A methionine on one of the target's helices lies at the heart of this site, offering a flexible, nonpolar side chain for a binder to close around. The target is a bacterial polymerase beta nucleotidyltransferase domain-containing protein, and the binder was a 64-residue helical minibinder. Every structure and binding outcome described here was computed, not measured.

Target sequence: MDVDVQTEKKMKDQIIQIATQYHLQVIYAFGSRAKDALDLIEGRIECLTSTSSDLDIGVKPERPLTVEEKVEIAIFFEDLFNVPRVDVVVIPEAPIFLALEIVTGEILYKQDATYEAEYQLYIMRRAAELIPYERVKQEMILGL

Starting binder: MTEEEFYENIRERVEQAALKLPEESLEERLADFEAHAAEHPDDGTANVVIEALRERIEEKRRAR

Computed backbone of the complex, before any changes:
């Protein structure tokens, strides 16, 4: 009798397939559900809990994605994780503090380990340039 | 997340990234961060990254 030991490999293979299809160099999960998403892929849990929170996915493509491609990727992850909604953020298009949050999340896929490491450091360098200014701006907006 | 927890997360990410990079790449990144920090000495993120990069570069040099 076969035990479905292949479920973990199937999820990882599906992620590799979508990354190859859309030329994604790195894929991250971020936000409140990031660790759960990684745990599911690694087989540490069997399913994500039901919740109203969206699952947040950040991607770094080799070239810009069309709106249709972004929707297709979101639907793919909704089906893969069996969740009602995935928000897909294209990291180069994001505000820098959001980009920083994304790259410090959980890595779901990397085409090349060296590239991914350099990308994280690149984003941190960009965020460092803006941190004093952004903090002041956020305080003004929030009335702090 | 507290400010200290944020900086510790940054440090851990830099350390993990540095394991994957050759010494030359780390030296280039360190120089870029040091130039920034010279103009922005109160940038806590930059200072944490600088410290982590220096430690990793020294480790790689000792391993040669």
């Amino acid at each position: 009798m076969d035990v479905d030991v292949q479920t973990e490999k199937k999820m990882k293979d599906q992620i590799i397939q979508i990354a190859t299809q859309y030329h994604l160099q790195v894929i991250y999960a971020f936000g409140s559900r990031a660790k759960d998403a990684l745990d599911l892929i690694e087989g540490r849990i069997e399913c994500l809990t039901s919740t109203s929170s969206d699952l947040d996915i950040g991607v770094k493509p080799e070239r810009p994605l069309t709106v249709e491609e972004k929707v297709e990727i979101a639907i793919f992850f909704e089906d893969l994780f069996n969740v009602p909604r995935v928000d897909v953020v294209v990291i180069p298009e994001a505000p820098i503090f959001l980009a920083l949050e994304i790259v410090t999340g959980e890595i779901l896929y990397k085409q090349d380990a060296t590239y991914e490491a350099e990308y994280q450091l690149y984003i941190m360098r960009r965020a460092a340039e803006l941190i004093p200014y952004e903090r002041v701006k956020q305080e003004m907006i929030l009335g702090l | 997340m507290t400010e200290e927890e944020f900086y510790e997360n940054i440090r851990e990410r830099v350390e993990q990234a540095a394991l994957k990079l050759p010494e030359e790449s780390l030296e280039e990144r360190l120089a870029d961060f040091e130039a920034h920090a010279a103009e922005h000495p109160d940038d806590g993120t930059a200072n944490v990254v600088i410290e982590a990069l220096r430690e990793r570069i020294e480790e790689k040099r000792r391993a040669r």

That methionine, Met124, was initially surrounded by the binder's Ile10, Arg13 and Val14 from helix 1 and Phe33 from helix 2. Helix 1 also ran past the target's Leu100, Thr104 and Ala117, while helix 2 lay against its Arg125 and Ala128. Each trial altered the best binder so far, called the parent.

## Trial 1: Ile10Val and Lys20Leu

Ile10Val with Lys20Leu ranked about level with the parent, which was retained. In helix 1, the shorter valine still reached the target's Met124 but no longer its Leu100. Leucine removed a positive charge near the target's Lys110, gave up a salt bridge to Glu116, and rested on Ala113 instead of Ala117. Gains and losses may have cancelled, but neither substitution was tested alone.

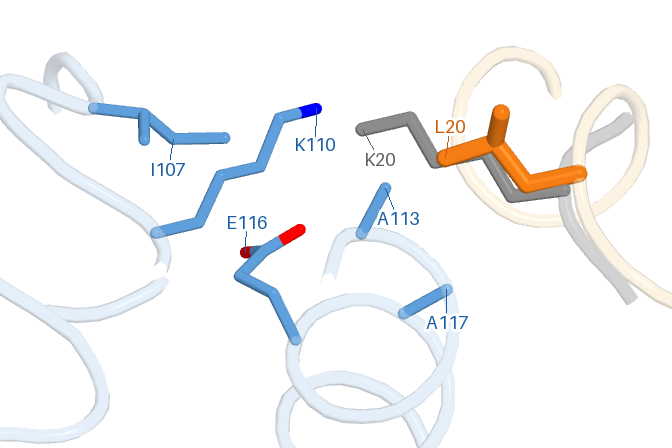
Lys20Leu near the target's Lys110, Ala113, Glu116 and Ala117, with the old side chain gray, the new one orange and target residues blue. Dashes in these pictures mark polar contacts in a single prediction; the discussion ignores those that don't recur across predictions.

## Trial 2: Leu21His and Asp32Ser

Leu21His with Asp32Ser left predicted binding essentially unchanged and was not kept. Leu21, in the loop after helix 1, had lain against the target's Thr114, Ala117 and Glu118, while Asp32 in helix 2 had paired with Arg125. The variant docked differently, with histidine hydrogen-bonded to the target's Thr104 backbone and Glu106, and serine to Lys110. The tie therefore says little about how either residue would suit the original pose.

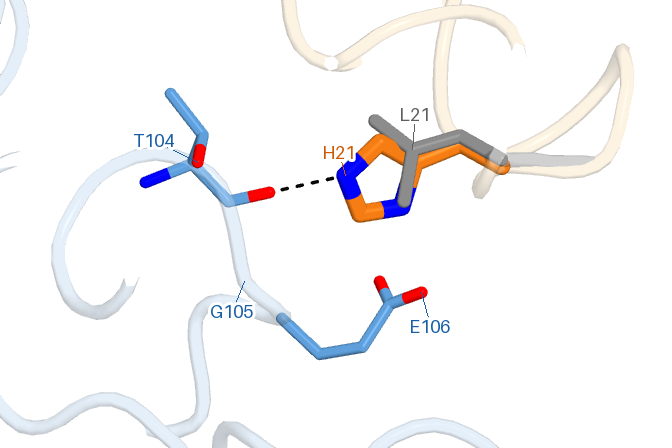
Leu21His beside the target's Thr104, Gly105 and Glu106, with the old binder laid onto the new pose.

## Trial 3: Asn9His

Asn9His made the modelled interaction much stronger, and the variant became the parent. In helix 1, asparagine had only grazed the target's Thr104. Histidine lay against it and hydrogen-bonded to its backbone, suggesting that a larger, polar ring suited this spot by providing both surface and a bonding partner. Salt bridges also appeared from the binder's Arg13 to the target's Glu106, and from its Arg29 to the target's Glu118.

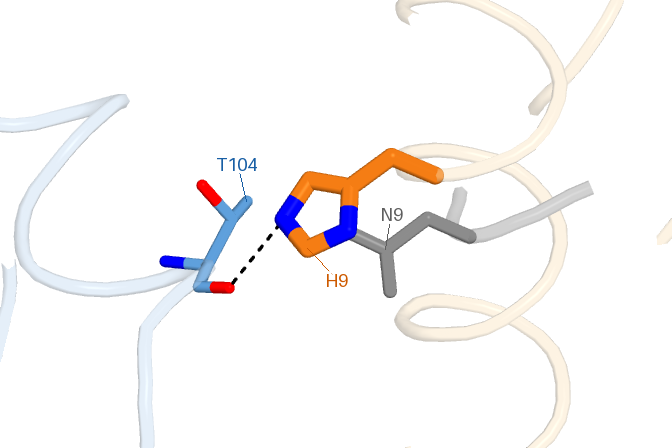
Asn9His beside the target's Thr104.

## Trial 4: Phe33Val

Phe33Val gave a far poorer predicted binder and was discarded. The helix 2 phenylalanine had covered the target's Met124 and Arg125. With valine the binder shifted to another pose, in which this residue merely brushed the target's Ala117, Gln120 and Leu121. A small, branched side chain probably could not replace the broad ring against the methionine and the arginine's aliphatic stem.

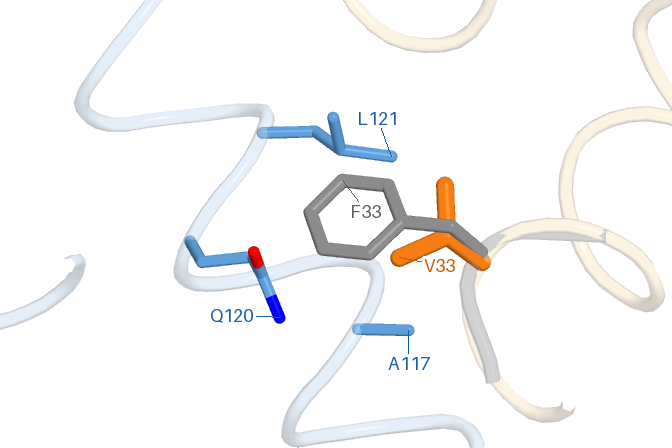
Phe33Val near the target's Ala117, Gln120 and Leu121, with the old binder laid onto the new pose.

## Trial 5: Glu3Pro

Glu3Pro ranked worse, so the parent stood. Neither residue, near the start of helix 1, made a lasting contact with the target, although a distant backbone hydrogen bond between the binder's Lys20 and the target's Thr114 disappeared. Proline may have altered the first helical turn, but the local contacts do not explain the result.

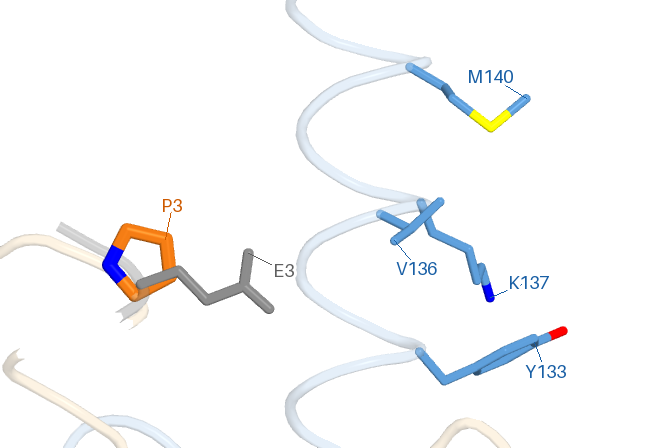
Glu3Pro with the target's Tyr133, Val136, Lys137 and Met140.

## Trial 6: Asp32Tyr and His40Arg

Together, Asp32Tyr and His40Arg were predicted to diminish binding sharply, and both were dropped. Asp32 had formed a salt bridge with the target's Arg125, whereas His40, in the loop after helix 2, had no consistent partner. The variant could not be placed reliably. Removing an acid and adding a base near an arginine-bearing helix may have been unfavorable, as may tyrosine's bulk, but these effects cannot be separated.

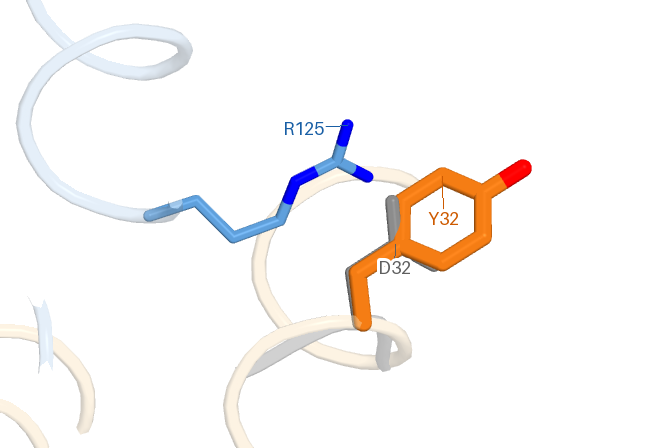
Asp32Tyr by the target's Arg125, with the variant laid onto the earlier design's pose.

## Trial 7: Glu3Asp

Glu3Asp made no appreciable difference to the ranking and was not adopted. Unlike glutamate, the aspartate formed a salt bridge with the target's Lys137. Meanwhile, the binder's Asp32 exchanged its salt bridge to the target's Arg125 for a backbone hydrogen bond. One charge pair may simply have offset the other, and exposed pairs often contribute little because water competes for them.

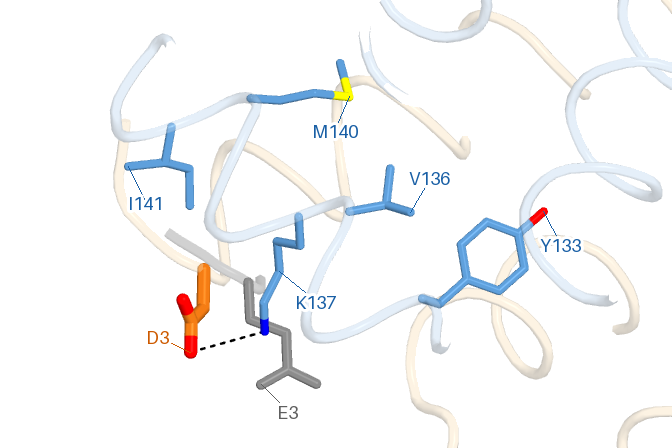
Glu3Asp with the target's Tyr133, Lys137 and neighboring residues.

## Trial 8: His40Asn and Asp43Asn

With His40Asn and Asp43Asn, the modelled interaction got weaker, and the parent stayed. Both sit in the loop after helix 2. Position 40 remained without a regular partner, while Asn43 turned a glancing contact with the target's Ala128 into packing and a hydrogen bond to its backbone. However, hydrogen bonds from the binder's Lys20 and Ser25 to the target's Thr114 and Glu118, respectively, were lost. The local gain perhaps came at the expense of the fit farther away.

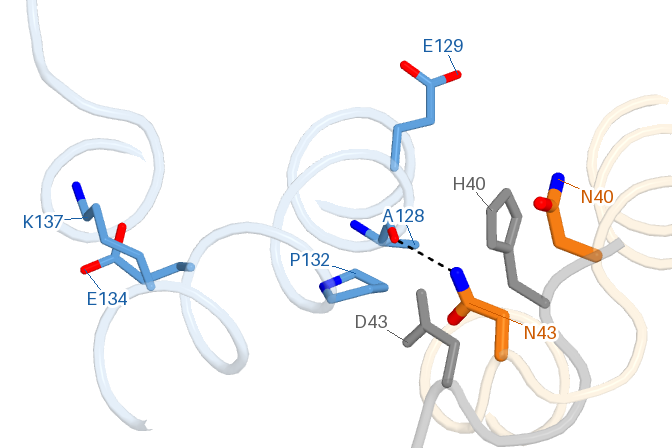
Asp43Asn and His40Asn near the target's Ala128, Glu129 and Pro132.

## Trial 9: Leu21Ala

Leu21Ala was predicted to bind far more weakly and was set aside. The loop leucine had rested on the target's Ala117 and Glu118, and with alanine no dependable pose emerged. A methyl group probably left too little surface to hold this end of the interface. Histidine had been tolerated here in trial 2, but with a second substitution and in another pose.

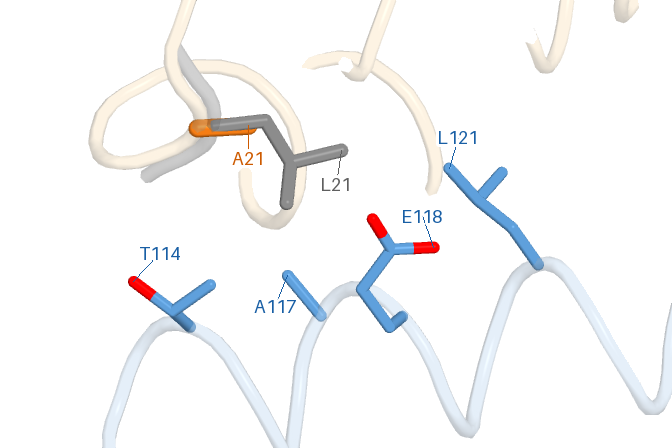
Leu21Ala near the target's Thr114, Ala117, Glu118 and Leu121, with the variant laid onto the earlier design's pose.

## Trial 10: Thr45Glu

Thr45Glu produced a poorer predicted binder and went no further. The helix 3 threonine had made no persistent target contact, and glutamate only skimmed the target's Met124, Ala127, Ala128 and Ile131. These are all nonpolar, so the likely cost was bringing a charge near a surface with nothing to balance it.

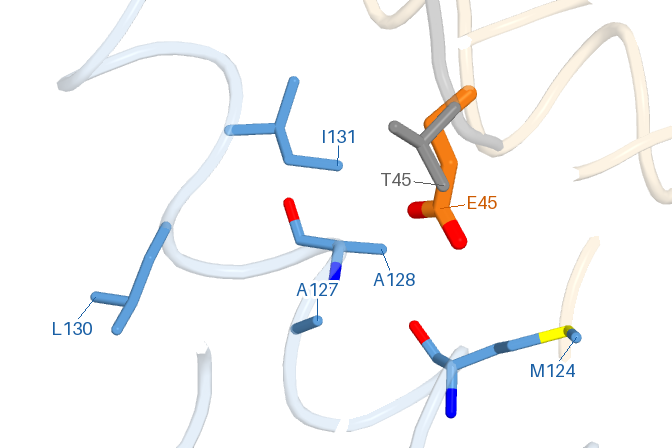
Thr45Glu near the target's Met124, Ala127, Ala128 and Ile131.

## Trial 11: Tyr7Thr

Tyr7Thr ranked far worse, leaving the parent in place. This helix 1 tyrosine had not consistently touched the target, yet the variant had no reliable pose. Interface contacts offer no explanation. The ring may have supported the binder's own fold, and threonine is also a relatively poor helix former.

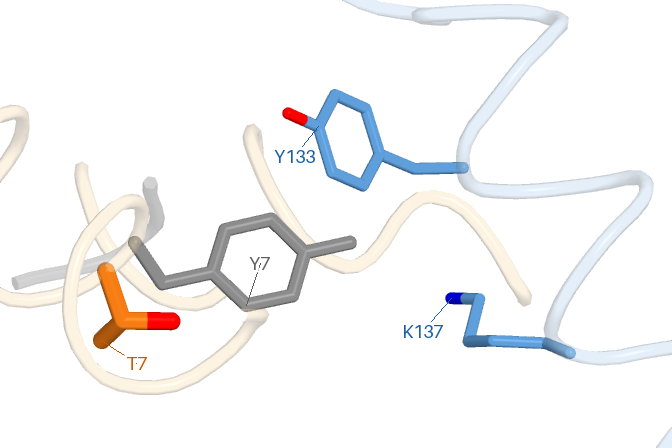
Tyr7Thr with the target's Tyr133 and Lys137, the variant laid onto the earlier design's pose.

## Trial 12: Val49His

Val49His greatly weakened the modelled interaction and was rejected. From helix 3, valine had lightly touched the target's Leu121 and Met124, while the histidine variant could not be docked with confidence. A larger, polar ring probably fitted badly where the binder's helices met this hydrophobic patch.

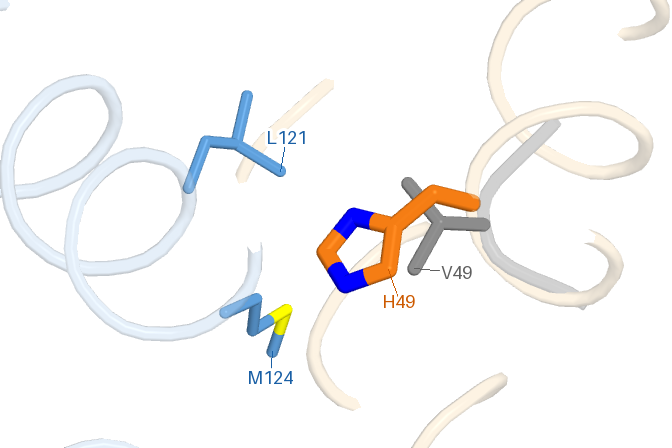
Val49His by the target's Leu121 and Met124, with the variant laid onto the earlier design's pose.

## Trial 13: Lys20Asn

Lys20Asn was predicted to bind much more tightly and became the new parent. At the end of helix 1, asparagine preserved the packing on the target's Ala113 and the backbone hydrogen bond to Thr114. It gave up the Ala117 contact and the Glu116 salt bridge, but also ended the close approach to the positively charged Lys110.

Relief of repulsion may have helped, yet leucine had also removed that charge in trial 1 without a net gain, albeit alongside Ile10Val and in an earlier parent. Asparagine's small, polar side chain may additionally have suited the turn out of the helix.

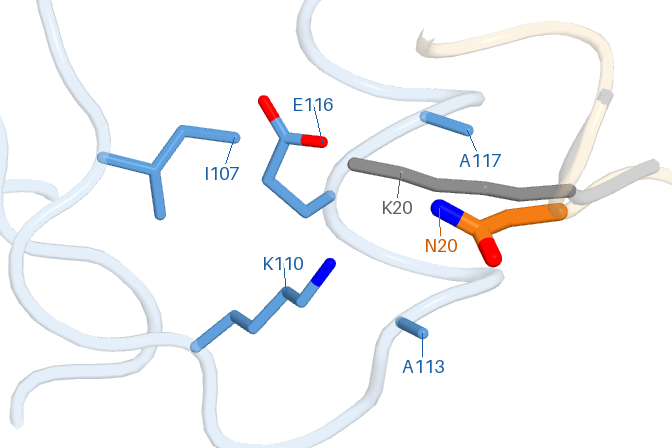
Lys20Asn among the target's Lys110, Ala113, Glu116 and Ala117.

## Trial 14: Arg13His and Val14Ala

Arg13His with Val14Ala ranked better, and both were carried forward. Histidine kept arginine's packing and hydrogen bond to the backbone of the target's Thr104, but lost the links to Gly105 and Glu106. Alanine stayed on the target's Met124 and released Leu121. Elsewhere, the binder's His9 gained a further hydrogen bond to Thr104, and its Ile10 and Val49 settled onto the target's Leu100 and Met124, respectively. Smaller side chains may have let helix 1 seat more snugly, though neither substitution can be credited alone.

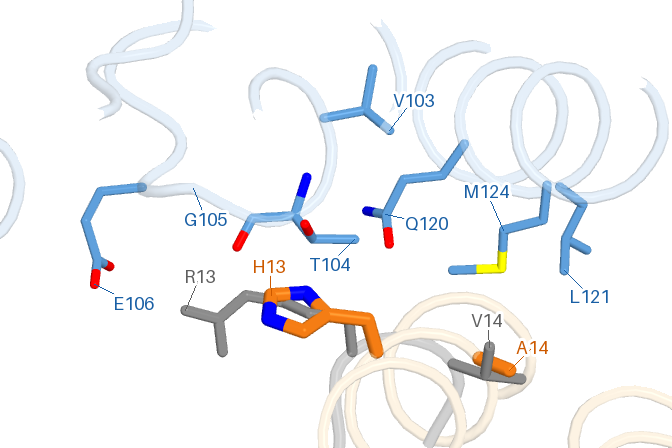
Arg13His and Val14Ala near the target's Thr104, Gly105, Glu106, Leu121 and Met124.

## Trial 15: Pro22Asn

After Pro22Asn, predicted binding held steady, and the parent was kept. The loop proline had just grazed the target's Thr114, and asparagine made no regular contact, while the binder's Ala17 picked up the target's Leu121. Position 22 appeared to contribute little directly.

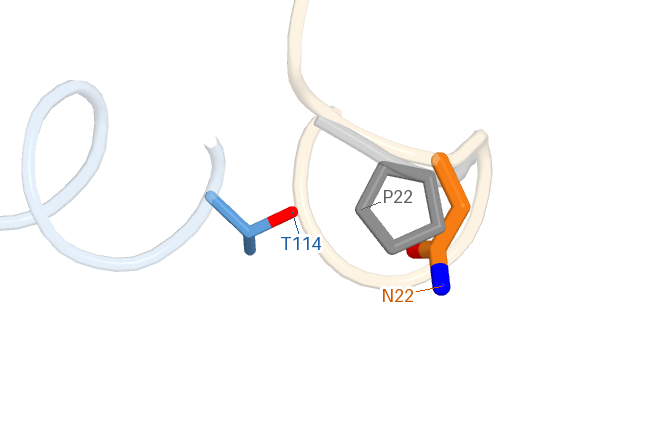
Pro22Asn near the target's Thr114.

## Trial 16: His40Phe

His40Phe ranked on a par with the parent and was not retained. By now this loop histidine rested on the target's Pro132, and phenylalanine did the same. Either flat ring can lie against a proline, which may explain why added hydrophobicity brought no benefit.

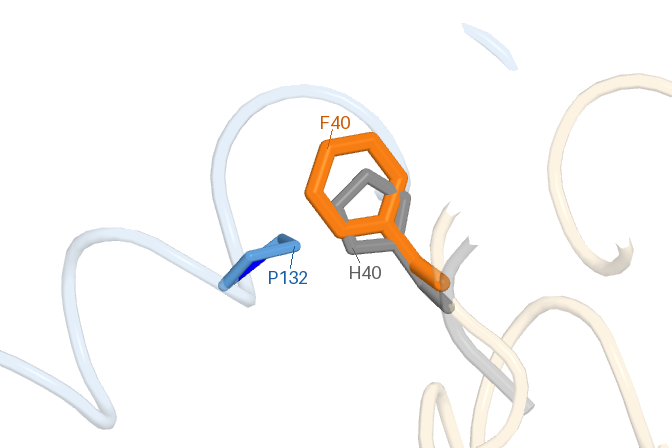
His40Phe against the target's Pro132.

## The resulting binder

The best design came from trial 14 and carried Asn9His, Arg13His, Val14Ala and Lys20Asn. It ranked far above the starting binder, with a confidently predicted interface.

Final binder: MTEEEFYEHIREHAEQAALNLPEESLEERLADFEAHAAEHPDDGTANVVIEALRERIEEKRRAR

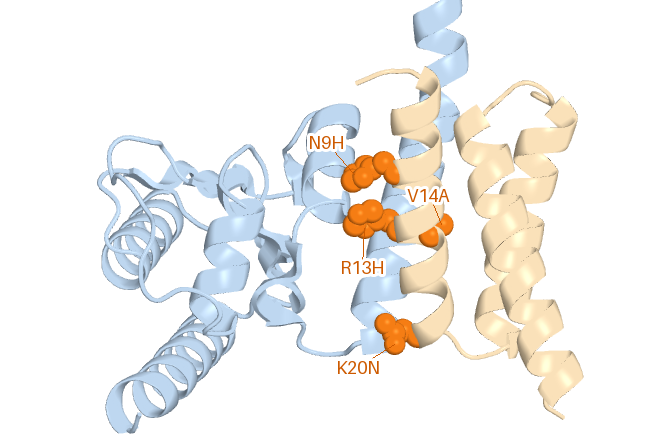
The final complex, with the target pale blue, the binder pale orange and side chains that differ from the start as orange spheres.

## What this target wants

The predictions favor a nonpolar collar around the target's Met124, formed by the binder's Ile10, Ala14, Phe33 and Val49, with Phe6 and Ile10 covering the target's Leu100. They favor a large ring at binder position 33, a compact hydrophobic residue at 49, and leucine at 21 against the target's Ala117 and Glu118.

Around this core, they favor polar rings at the target's Thr104, most clearly histidine at binder position 9, with His13 supported only together with Ala14. Position 20 fared best as a small, neutral asparagine. The binder's Arg29, Asp32 and Asp42 paired with the target's Glu118, Arg125 and Arg135, respectively, although an extra salt bridge did not guarantee a better ranking.

The models argue against shrinking the binder's Phe33 or Leu21, placing an acid at 45, or putting a bulky polar residue at 49. They also disfavor Glu3Pro and Tyr7Thr, a reminder that residues without steady target contacts can still matter.